Target, a winged helix-turn-helix transcriptional regulator from Roseobacteraceae: MSTDQTIARSFNALAHPRRVRLFRLLIETPERGTSVTALQIATGFEKAALLHHLTVMERAGLITRRRRGSSVAQAITPGPLAAAMAEVTSLTRSATPAVRAV

Starting binder, an antibody Fv: VH: EVQLQQSGAELVRAGSSVKMSCKASGYTFTDLWMNWVKQRPGQGLEWIGYIDPENDDTKYNEKFKGKTTLTVDKSSSTAYMQLRSLTSEDSAVYFCARSVKDDLSIFFDYWGQGTTLTVSS VL: DIQMTQTTSSLSASLGDRVTISCRASQDVGWLLNWYQQKPDGTVKLLIYYRDLLQSGVPSRFSGSGSGTDYSLTISNLEQEDIATYFCQQSYSSPATFGGGTKLEIK

Co-folded model of the target and the binder:
């Protein structure tokens, strides 16, 4: 998969308001993860819609699932998104020389 | 309307056992966990454990393992907590409280009125 | 175990005041922080779950906030019925643990 395809898939994972909402929740428990039940309670999303959005995020490599006791935790895997964000940030900074960060 | 009705106050001698009850109504008893919480003056609130009424699965706070046994009677929608080998440290108010079946993110949306236990020497 | 600390054990305020009750966790618990009210008769009810979500039937003058290790319950426009003890509780890891409580009195 090309670098362009990897970046596109990472941003597509967040190209929905509900997935941004889920990301905001998941990033606060990055190593522990969060159950589907807790996410459903926290967001009020219908379960089928919630599962769809989590699948989109998982396919993009933004979350992983792991069993913890009787529950399955949804945990942020920040590597692919962090790499995509770093690449885009670098390109953007090159285009704004008056505000170049150190 | 959700209600958790607990059994009355208990006065018992040190070394004995006690069994208190929590009768649930207003929801499907087997859909949710039943939790128990201890409150001592100056010690705050302590989670004891939960029982799943559907299959009798339990989880205990390590502090209360060996002290406490949680059971249910599905036919009467009633949860029970037994405390054994009572000491003065067991004198407290004990609450039942329900939660969704999610050990990762537990909170207690409805509470019983509490049962006061006094252990005398 | 995660320790929850409410350093203010007692607080006095006037009717109509805005009151803030603080809770500190021994580690970051994210949004997995809940608040309970215990009335003088001993009855307990959930006020706020998951940091800032209001339980059904709880007046909107109650709100929750916080991040990292520092969390707050705010009561705007204090009313007589708000005389109670308030406890925080974390949902982040087992065992669930509670703060020591903050008793609120009307002066």
């Amino acid at each position: 998969m090309s670098t362009d395809q990897t970046i596109a898939r990472s941003f597509n994972a967040l190209a929905h308001p509900r997935r941004v909402r889920l990301f905001r929740l998941l990033i606060e428990t990055p190593e522990r993860g969060t159950s589907v039940t807790a996410l459903q309670i926290a967001t009020g999303f219908e379960k089928a819609a919630l599962l769809h959005h989590l699948t989109v995020m998982e396919r993009a490599g933004l979350i992983t699932r792991r069993r913890r006791g009787s529950s399955v935790a949804q945990a942020i895997t920040p590597g692919p998104l962090a790499a995509a964000m770093a690449e885009v940030t670098s390109l953007t900074r090159s285009a704004t020389p008056a505000v170049r960060a150190v | 309307e959700v209600q958790l009705q607990q059994s009355g106050a208990e006065l018992v001698r040190a070394g004995s056992s006690v069994k208190m009850s929590c009768k649930a109504s207003g929801y499907t008893f087997t859909d949710l966990w039943m939790n128990w919480v201890k409150q001592r003056p100056g010690q705050g609130l302590e989670w004891i454990g939960y029982i799943d009424p559907e299959n009798d699965d339990t989880k205990y706070n390590e502090k209360f393992k060996g002290k406490t046994t949680l059971t249910v009677d599905k036919s009467s929608s009633t949860a029970y907590m037994q405390l054994r080998s009572l000491t003065s440290e067991d004198s407290a108010v004990y609450f039942c409280a329900r939660s969704v079946k999610d050990d990762l993110s537990i909170f207690f949306d409805y509470w019983g009125q509490g049962t006061t236990l006094t252990v005398s020497s | 175990d995660i320790q929850m600390t409410q350093t203010t054990s007692s607080l006095s305020a006037s009717l109509g005041d805005r009151v803030t009750i603080s809770c500190r966790a021994s580690q970051d618990v994210g949004w997995l922080l809940n608040w309970y009210q215990q009335k003088p008769d001993g009855t307990v009810k959930l006020l706020i779950y998951y940091r800032d979500l209001l339980q059904s039937g709880v007046p909107s003058r109650f709100s929750g906030s916080g991040s990292g290790t520092d969390y707050s319950l705010t009561i705007s426009n204090l009313e007589q019925e708000d005389i109670a003890t308030y406890f925080c509780q974390q949902s982040y890891s087992s065992p669930a643990t509670f703060g020591g409580g903050t008793k609120l009195e009307i002066k």

The site combined a helical surface, including the target's Leu25, Glu28, Ala38, Ile41 and Ala42, with a loop running through Arg32 and Ser35 and strands bearing Arg68, Ser71 and Ala73. The binder met it mainly through CDR-H3 of the heavy chain (HC) and the CDRs of the light chain (LC). Each chain is numbered sequentially, and residues without a chain label belong to the target. None of these binders was made or assayed, and all structures and outcomes were computed. Each variant was built on the best design so far, the incumbent, and compared with it.

The first variant combined HC L104K+S105N with LC G30L. HC Leu104 had packed against Ser35, Arg68, Ser71 and Ala73 and made a backbone hydrogen bond to Arg32. HC Ser105 had also bonded to Arg32, while LC Gly30 grazed Glu28. With these mutations, the predicted association deteriorated sharply, and no reliable pose emerged. A lysine near Arg32 and Arg68 may have been repelled, but any of the three changes could have been responsible.

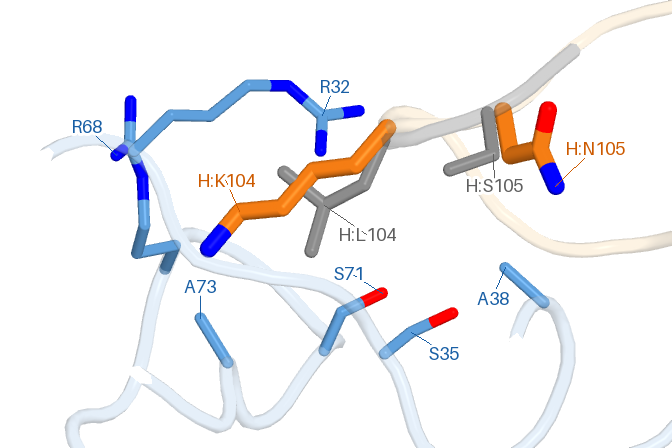
HC L104K+S105N overlaid on the earlier pose near Arg32, Ser35 and Arg68, with old side chains in gray, new ones in orange and target residues in blue. Each close-up shows one of several predicted models, with close polar atoms joined by dashes; the text follows the consensus of the predictions, so the two can differ.

HC D102Y replaced an aspartate that hydrogen-bonded to Ser35 and packed on Thr37. With tyrosine swapped in, the Fv ended up a far weaker binder in the prediction, its placement uncertain. A compact hydrogen-bond acceptor probably suited this polar spot better than a bulky ring.

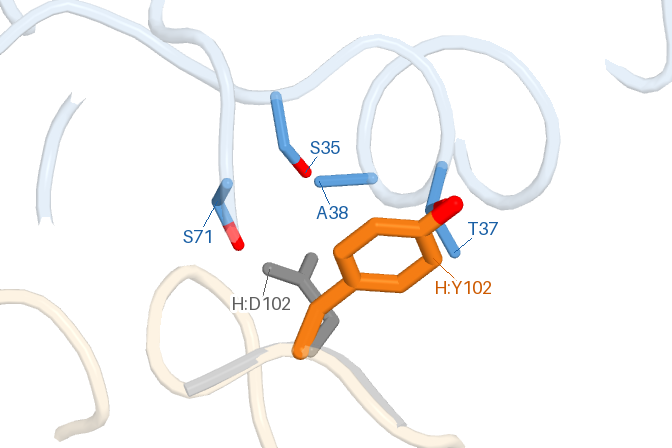
HC D102Y overlaid on the earlier pose beside Ser35, Thr37 and Ser71.

LC W31Q+Y50M changed two aromatics on the helical surface. LC Trp31 had bonded to the backbone of Leu25 and lain against Leu25, Glu28, Thr34, Ala38 and Ala42, while LC Tyr50 covered Ala38, Ile41 and Ala42. Predicted affinity fell steeply, and the complex could not be modelled with confidence. Flexible side chains presumably covered this largely nonpolar patch less well than broad rings, although neither mutation was tried alone.

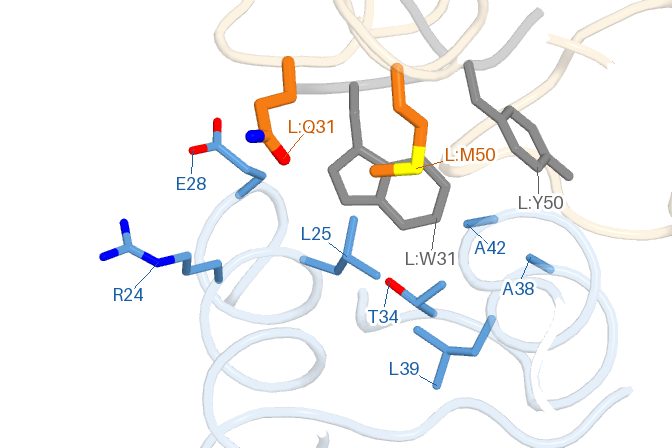
LC W31Q+Y50M with Leu25, Glu28, Ala38 and Ala42.

In LC L32N+R51Q, the leucine had only brushed Thr29 and Arg32, whereas the arginine had formed a salt bridge with Glu28. The computed verdict on affinity was a large drop, with no dependable binding geometry. Neutral glutamine cannot form a salt bridge, which offered one explanation, but the asparagine may have contributed.

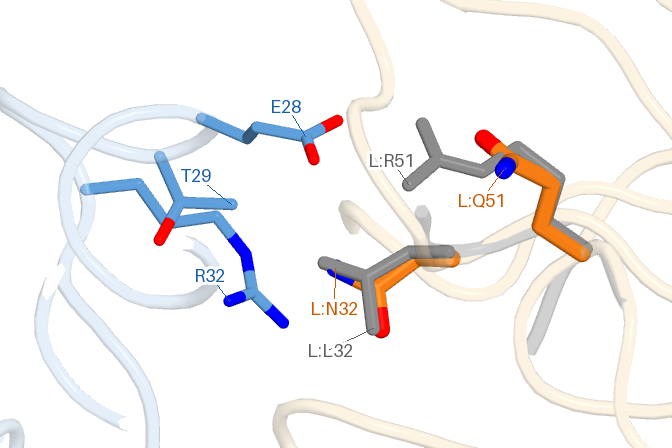
LC L32N+R51Q overlaid on the earlier pose near Glu28, Thr29 and Arg32.

HC D102T + LC R51G altered both the aspartate bonded to Ser35 and the arginine paired with Glu28. Carrying these mutations, the Fv was expected to bind far more weakly than the incumbent, and its position was unresolved. Threonine has less reach than aspartate and glycine has no side chain, so both polar links may have been lost.

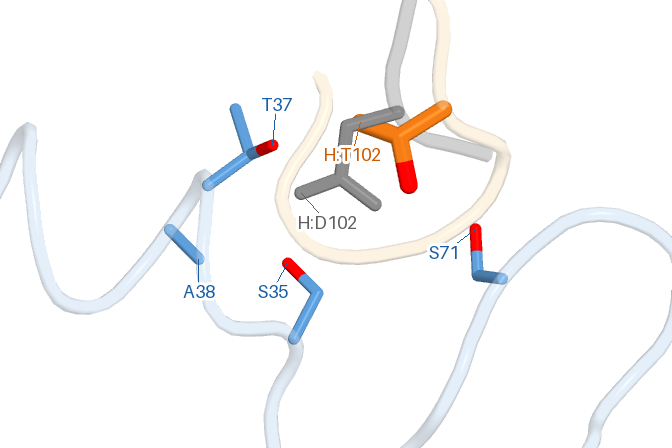
HC D102T overlaid on the earlier pose beside Ser35 and Thr37.

HC S105T + LC L53D changed the serine bonded to Arg32 and a CDR-L2 leucine resting on Ala42. The modelled association worsened greatly, leaving no trustworthy pose. Aspartate would be a poor partner for the methyl group of Ala42, though the extra bulk of threonine could also have mattered.

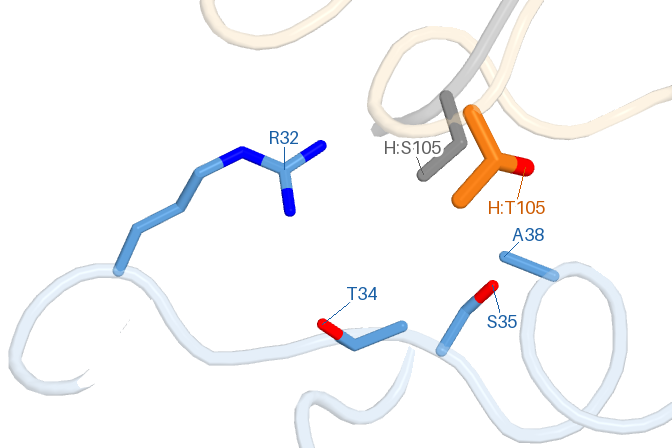
HC S105T overlaid on the earlier pose near Arg32, Ser35 and Ala38.

LC L53K changed the same leucine on Ala42 by itself. The swap gave a stronger predicted binder, which became the incumbent. Lysine still packed on Ala42, plausibly through its hydrocarbon stem, which aspartate largely lacks. Its positive charge, however, lay close to Arg21, an ordinarily unfavorable arrangement, so the contacts did not explain the gain.

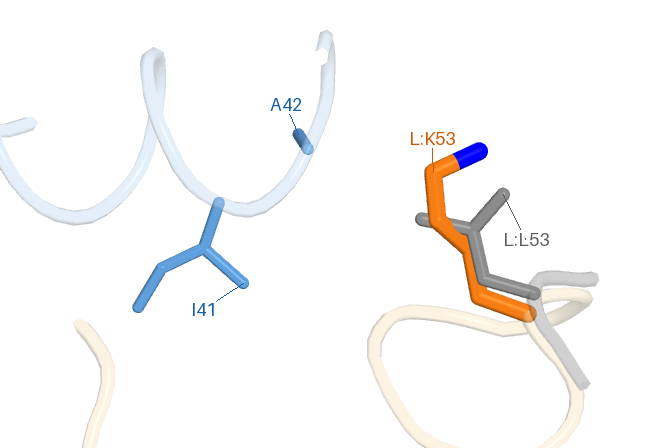
LC L53K beside Ile41 and Ala42.

LC R51Q was next applied alone to the arginine that paired with Glu28. Through this one change, the computed affinity fell a long way. The glutamine made no lasting contact with the target, and although HC Ser105 now packed on Ala38, that evidently did not compensate. The salt bridge therefore appeared to be an important anchor.

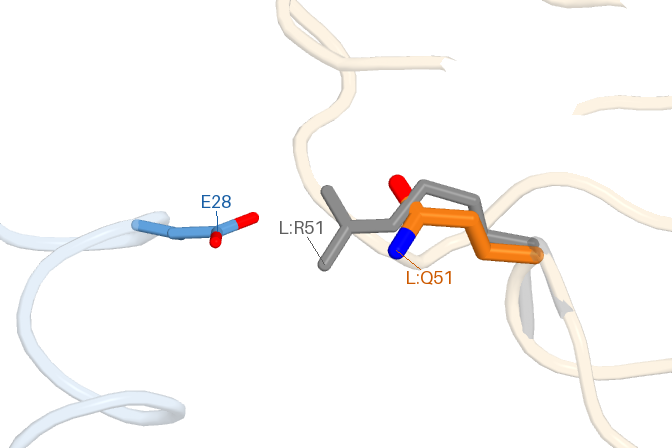
LC R51Q and the target's Glu28.

HC D103P + LC L32F altered two residues at the margin of contact, the aspartate near Ser70 and Ser71 and the leucine near Thr29 and Arg32. Predicted affinity went up, and both mutations were carried forward. The proline packed on Ser71, and the phenylalanine spread across Thr29, Arg32, Thr34 and Ala38. Meanwhile HC Phe107 lost its contact with Ile41, and LC Ser91 its backbone hydrogen bond to Arg32. The ring may have filled spare room and the proline may have stiffened CDR-H3, but their contributions could not be separated.

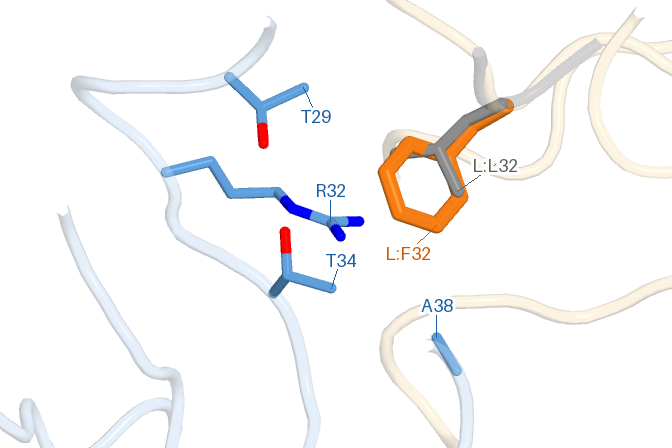
LC L32F with Thr29, Arg32, Thr34 and Ala38.

LC R51Q was then tried on this new incumbent, in which the arginine still bridged to Glu28. Carrying glutamine, the Fv was again predicted to be a far weaker binder, this time without a credible pose. The added packing elsewhere had apparently not made the charge pair dispensable.

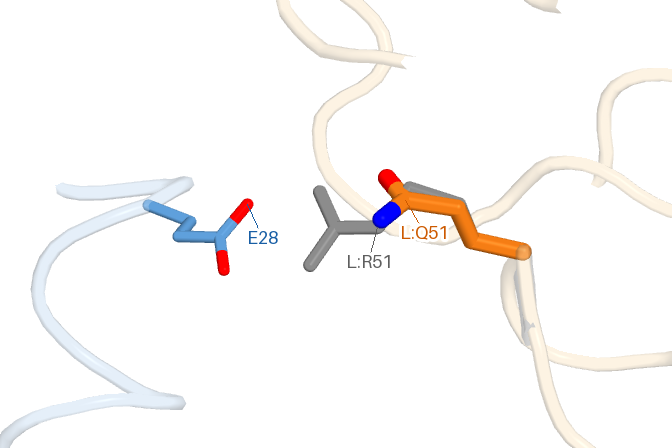
LC R51Q overlaid on the earlier pose beside Glu28.

Another variant joined HC D102N+S105N to LC Y92R. HC Asp102 had contacted Ser35 and Thr37, and HC Ser105 by now only skimmed Ala38. LC Tyr92 had packed on Thr29 and Arg32, bonding to the latter through the backbone. The association seemed to deteriorate severely in the prediction, and no convincing complex formed. An arginine facing Arg32 was a plausible cause, as was the loss of the aspartate's charge.

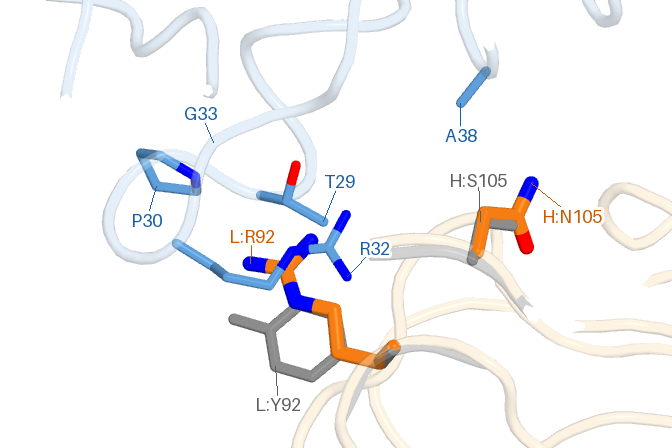
LC Y92R + HC S105N overlaid on the earlier pose near Thr29, Arg32 and Ala38.

HC S105T + LC G30Y enlarged two residues with only glancing contacts, the serine at Ala38 and the glycine at Glu28 and Thr29. With the pair swapped in, the Fv came out much weaker in computed binding. Both new side chains packed against those same neighbors, but LC Phe32 lost Ala38 and LC Tyr92 lost Thr29. The added bulk may have displaced better contacts, or CDR-L1 may have needed glycine's flexibility.

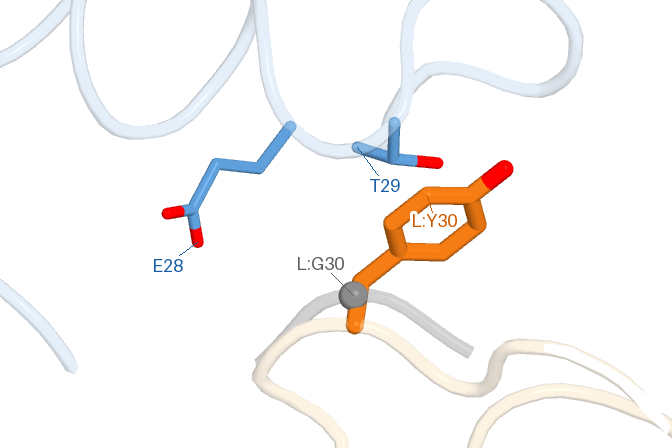
LC G30Y beside Glu28 and Thr29.

HC D56G+S105V+I106S revisited the serine near Ala38, along with a CDR-H2 aspartate and a CDR-H3 isoleucine that had no stable target contact. Predicted affinity rose, and the variant became the incumbent. Valine packed on Thr37, Ala38 and Ile41, while the new glycine and serine stayed clear of the target. HC Asp102 gained a hydrogen bond to Ser71, HC Leu104 reached Thr34, and HC Phe107 returned to Ile41. In exchange, HC Val100 left Ile41, HC Asp102 left Thr37, and LC Phe32 left Ala38. Valine resembles threonine in shape but has no hydroxyl, so it may have suited this mostly nonpolar surface better. Neither was tried alone, however, and the accompanying mutations could have reshaped the loops.

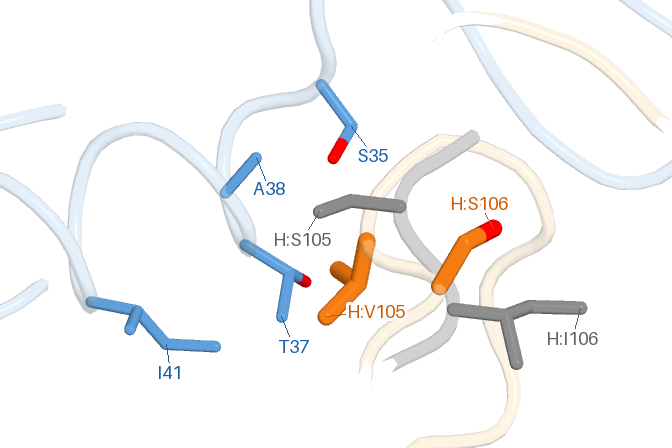
HC S105V+I106S near Thr37, Ala38 and Ile41.

LC D28S replaced a CDR-L1 aspartate that had no persistent contact with the target. The computed affinity was essentially flat, and the incumbent stood. The serine made no contact either, and new packing of HC Leu104 on Arg32 brought no evident benefit.

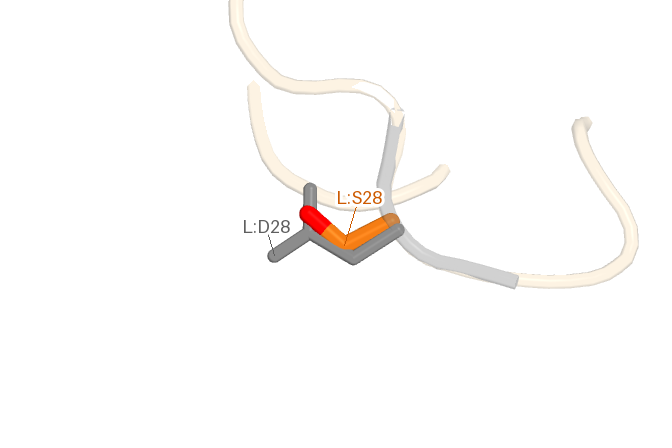
LC D28S, with no target residue close enough to be drawn.

HC K101R + LC S94E changed a residue in each CDR3, neither of which engaged the target. Carrying both, the Fv was predicted to bind much like the incumbent, which was retained. The new side chains also stayed off the target, probably explaining why even an added negative charge mattered little.

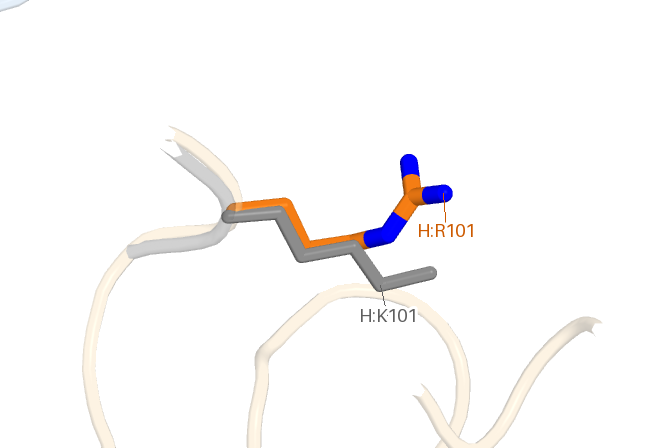
HC K101R, with no target residue near enough to show.

LC A96L enlarged a CDR-L3 alanine that lay out of contact. The modelled association held steady, and the mutation was not kept. Leucine formed no lasting contact either, so its extra nonpolar surface presumably had nothing on the target to cover.

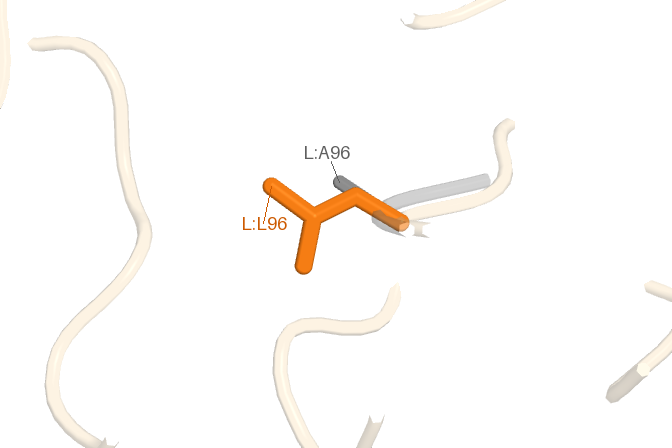
LC A96L, with no target residue within drawing range.

HC L32Y+K101R + LC A96L combined two of those mutations with a change to a CDR-H1 leucine, likewise clear of the target. With all three swapped in, predicted binding remained about that of the incumbent. None of the new residues engaged the target, and none was adopted.

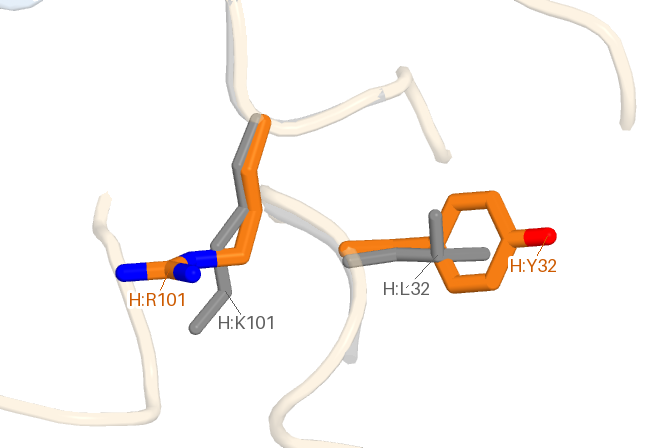
HC L32Y+K101R, with no target residue close enough to appear.

The best design overall thus carried HC D56G+D103P+S105V+I106S and LC L32F+L53K. It had a confidently modelled interface and was predicted to bind far better than the starting Fv.

Final binder: VH: EVQLQQSGAELVRAGSSVKMSCKASGYTFTDLWMNWVKQRPGQGLEWIGYIDPENGDTKYNEKFKGKTTLTVDKSSSTAYMQLRSLTSEDSAVYFCARSVKDPLVSFFDYWGQGTTLTVSS VL: DIQMTQTTSSLSASLGDRVTISCRASQDVGWFLNWYQQKPDGTVKLLIYYRDKLQSGVPSRFSGSGSGTDYSLTISNLEQEDIATYFCQQSYSSPATFGGGTKLEIK

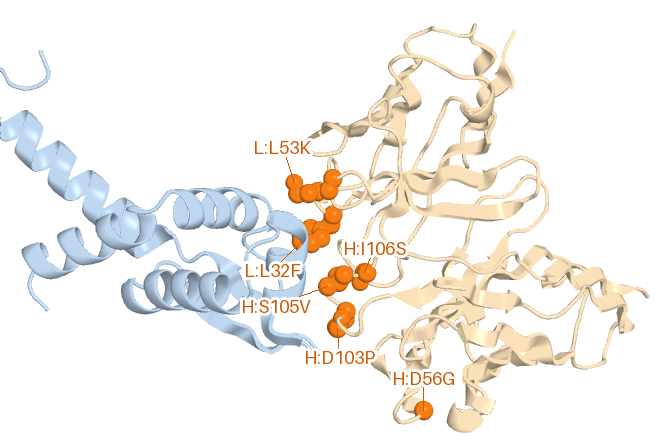
The final complex, with the target in pale blue, the binder in pale orange and side chains that differ from the start as orange spheres.

The predictions favored two polar anchors, each supported by a single mutation: an arginine at LC 51 to pair with Glu28, and an aspartate at HC 102 to bond with Ser35 and, in the final model, Ser71. On the helical surface from Leu25 to Ala42, they favored aromatic cover from LC Trp31 and Tyr50, with LC Tyr49 and HC Phe107 on Ile41. Arg32 was held by backbone hydrogen bonds from HC Leu104, LC Ser91 and LC Tyr92, and the leucine also packed against the strands. Phenylalanine at LC 32, proline at HC 103 and valine at HC 105 added compact or aromatic packing, though each arrived with other mutations. Lysine was preferred at LC 53, for reasons that remained unclear.

The predictions argued most clearly against removing either anchor. On the weaker evidence of combined mutations, they also disfavored losing the aromatic cover, placing positive charges near Arg32, enlarging LC Gly30, and using aspartate at LC 53 or asparagine or threonine at HC 105. Variants confined to residues that did not reach the target left predicted binding about where it was.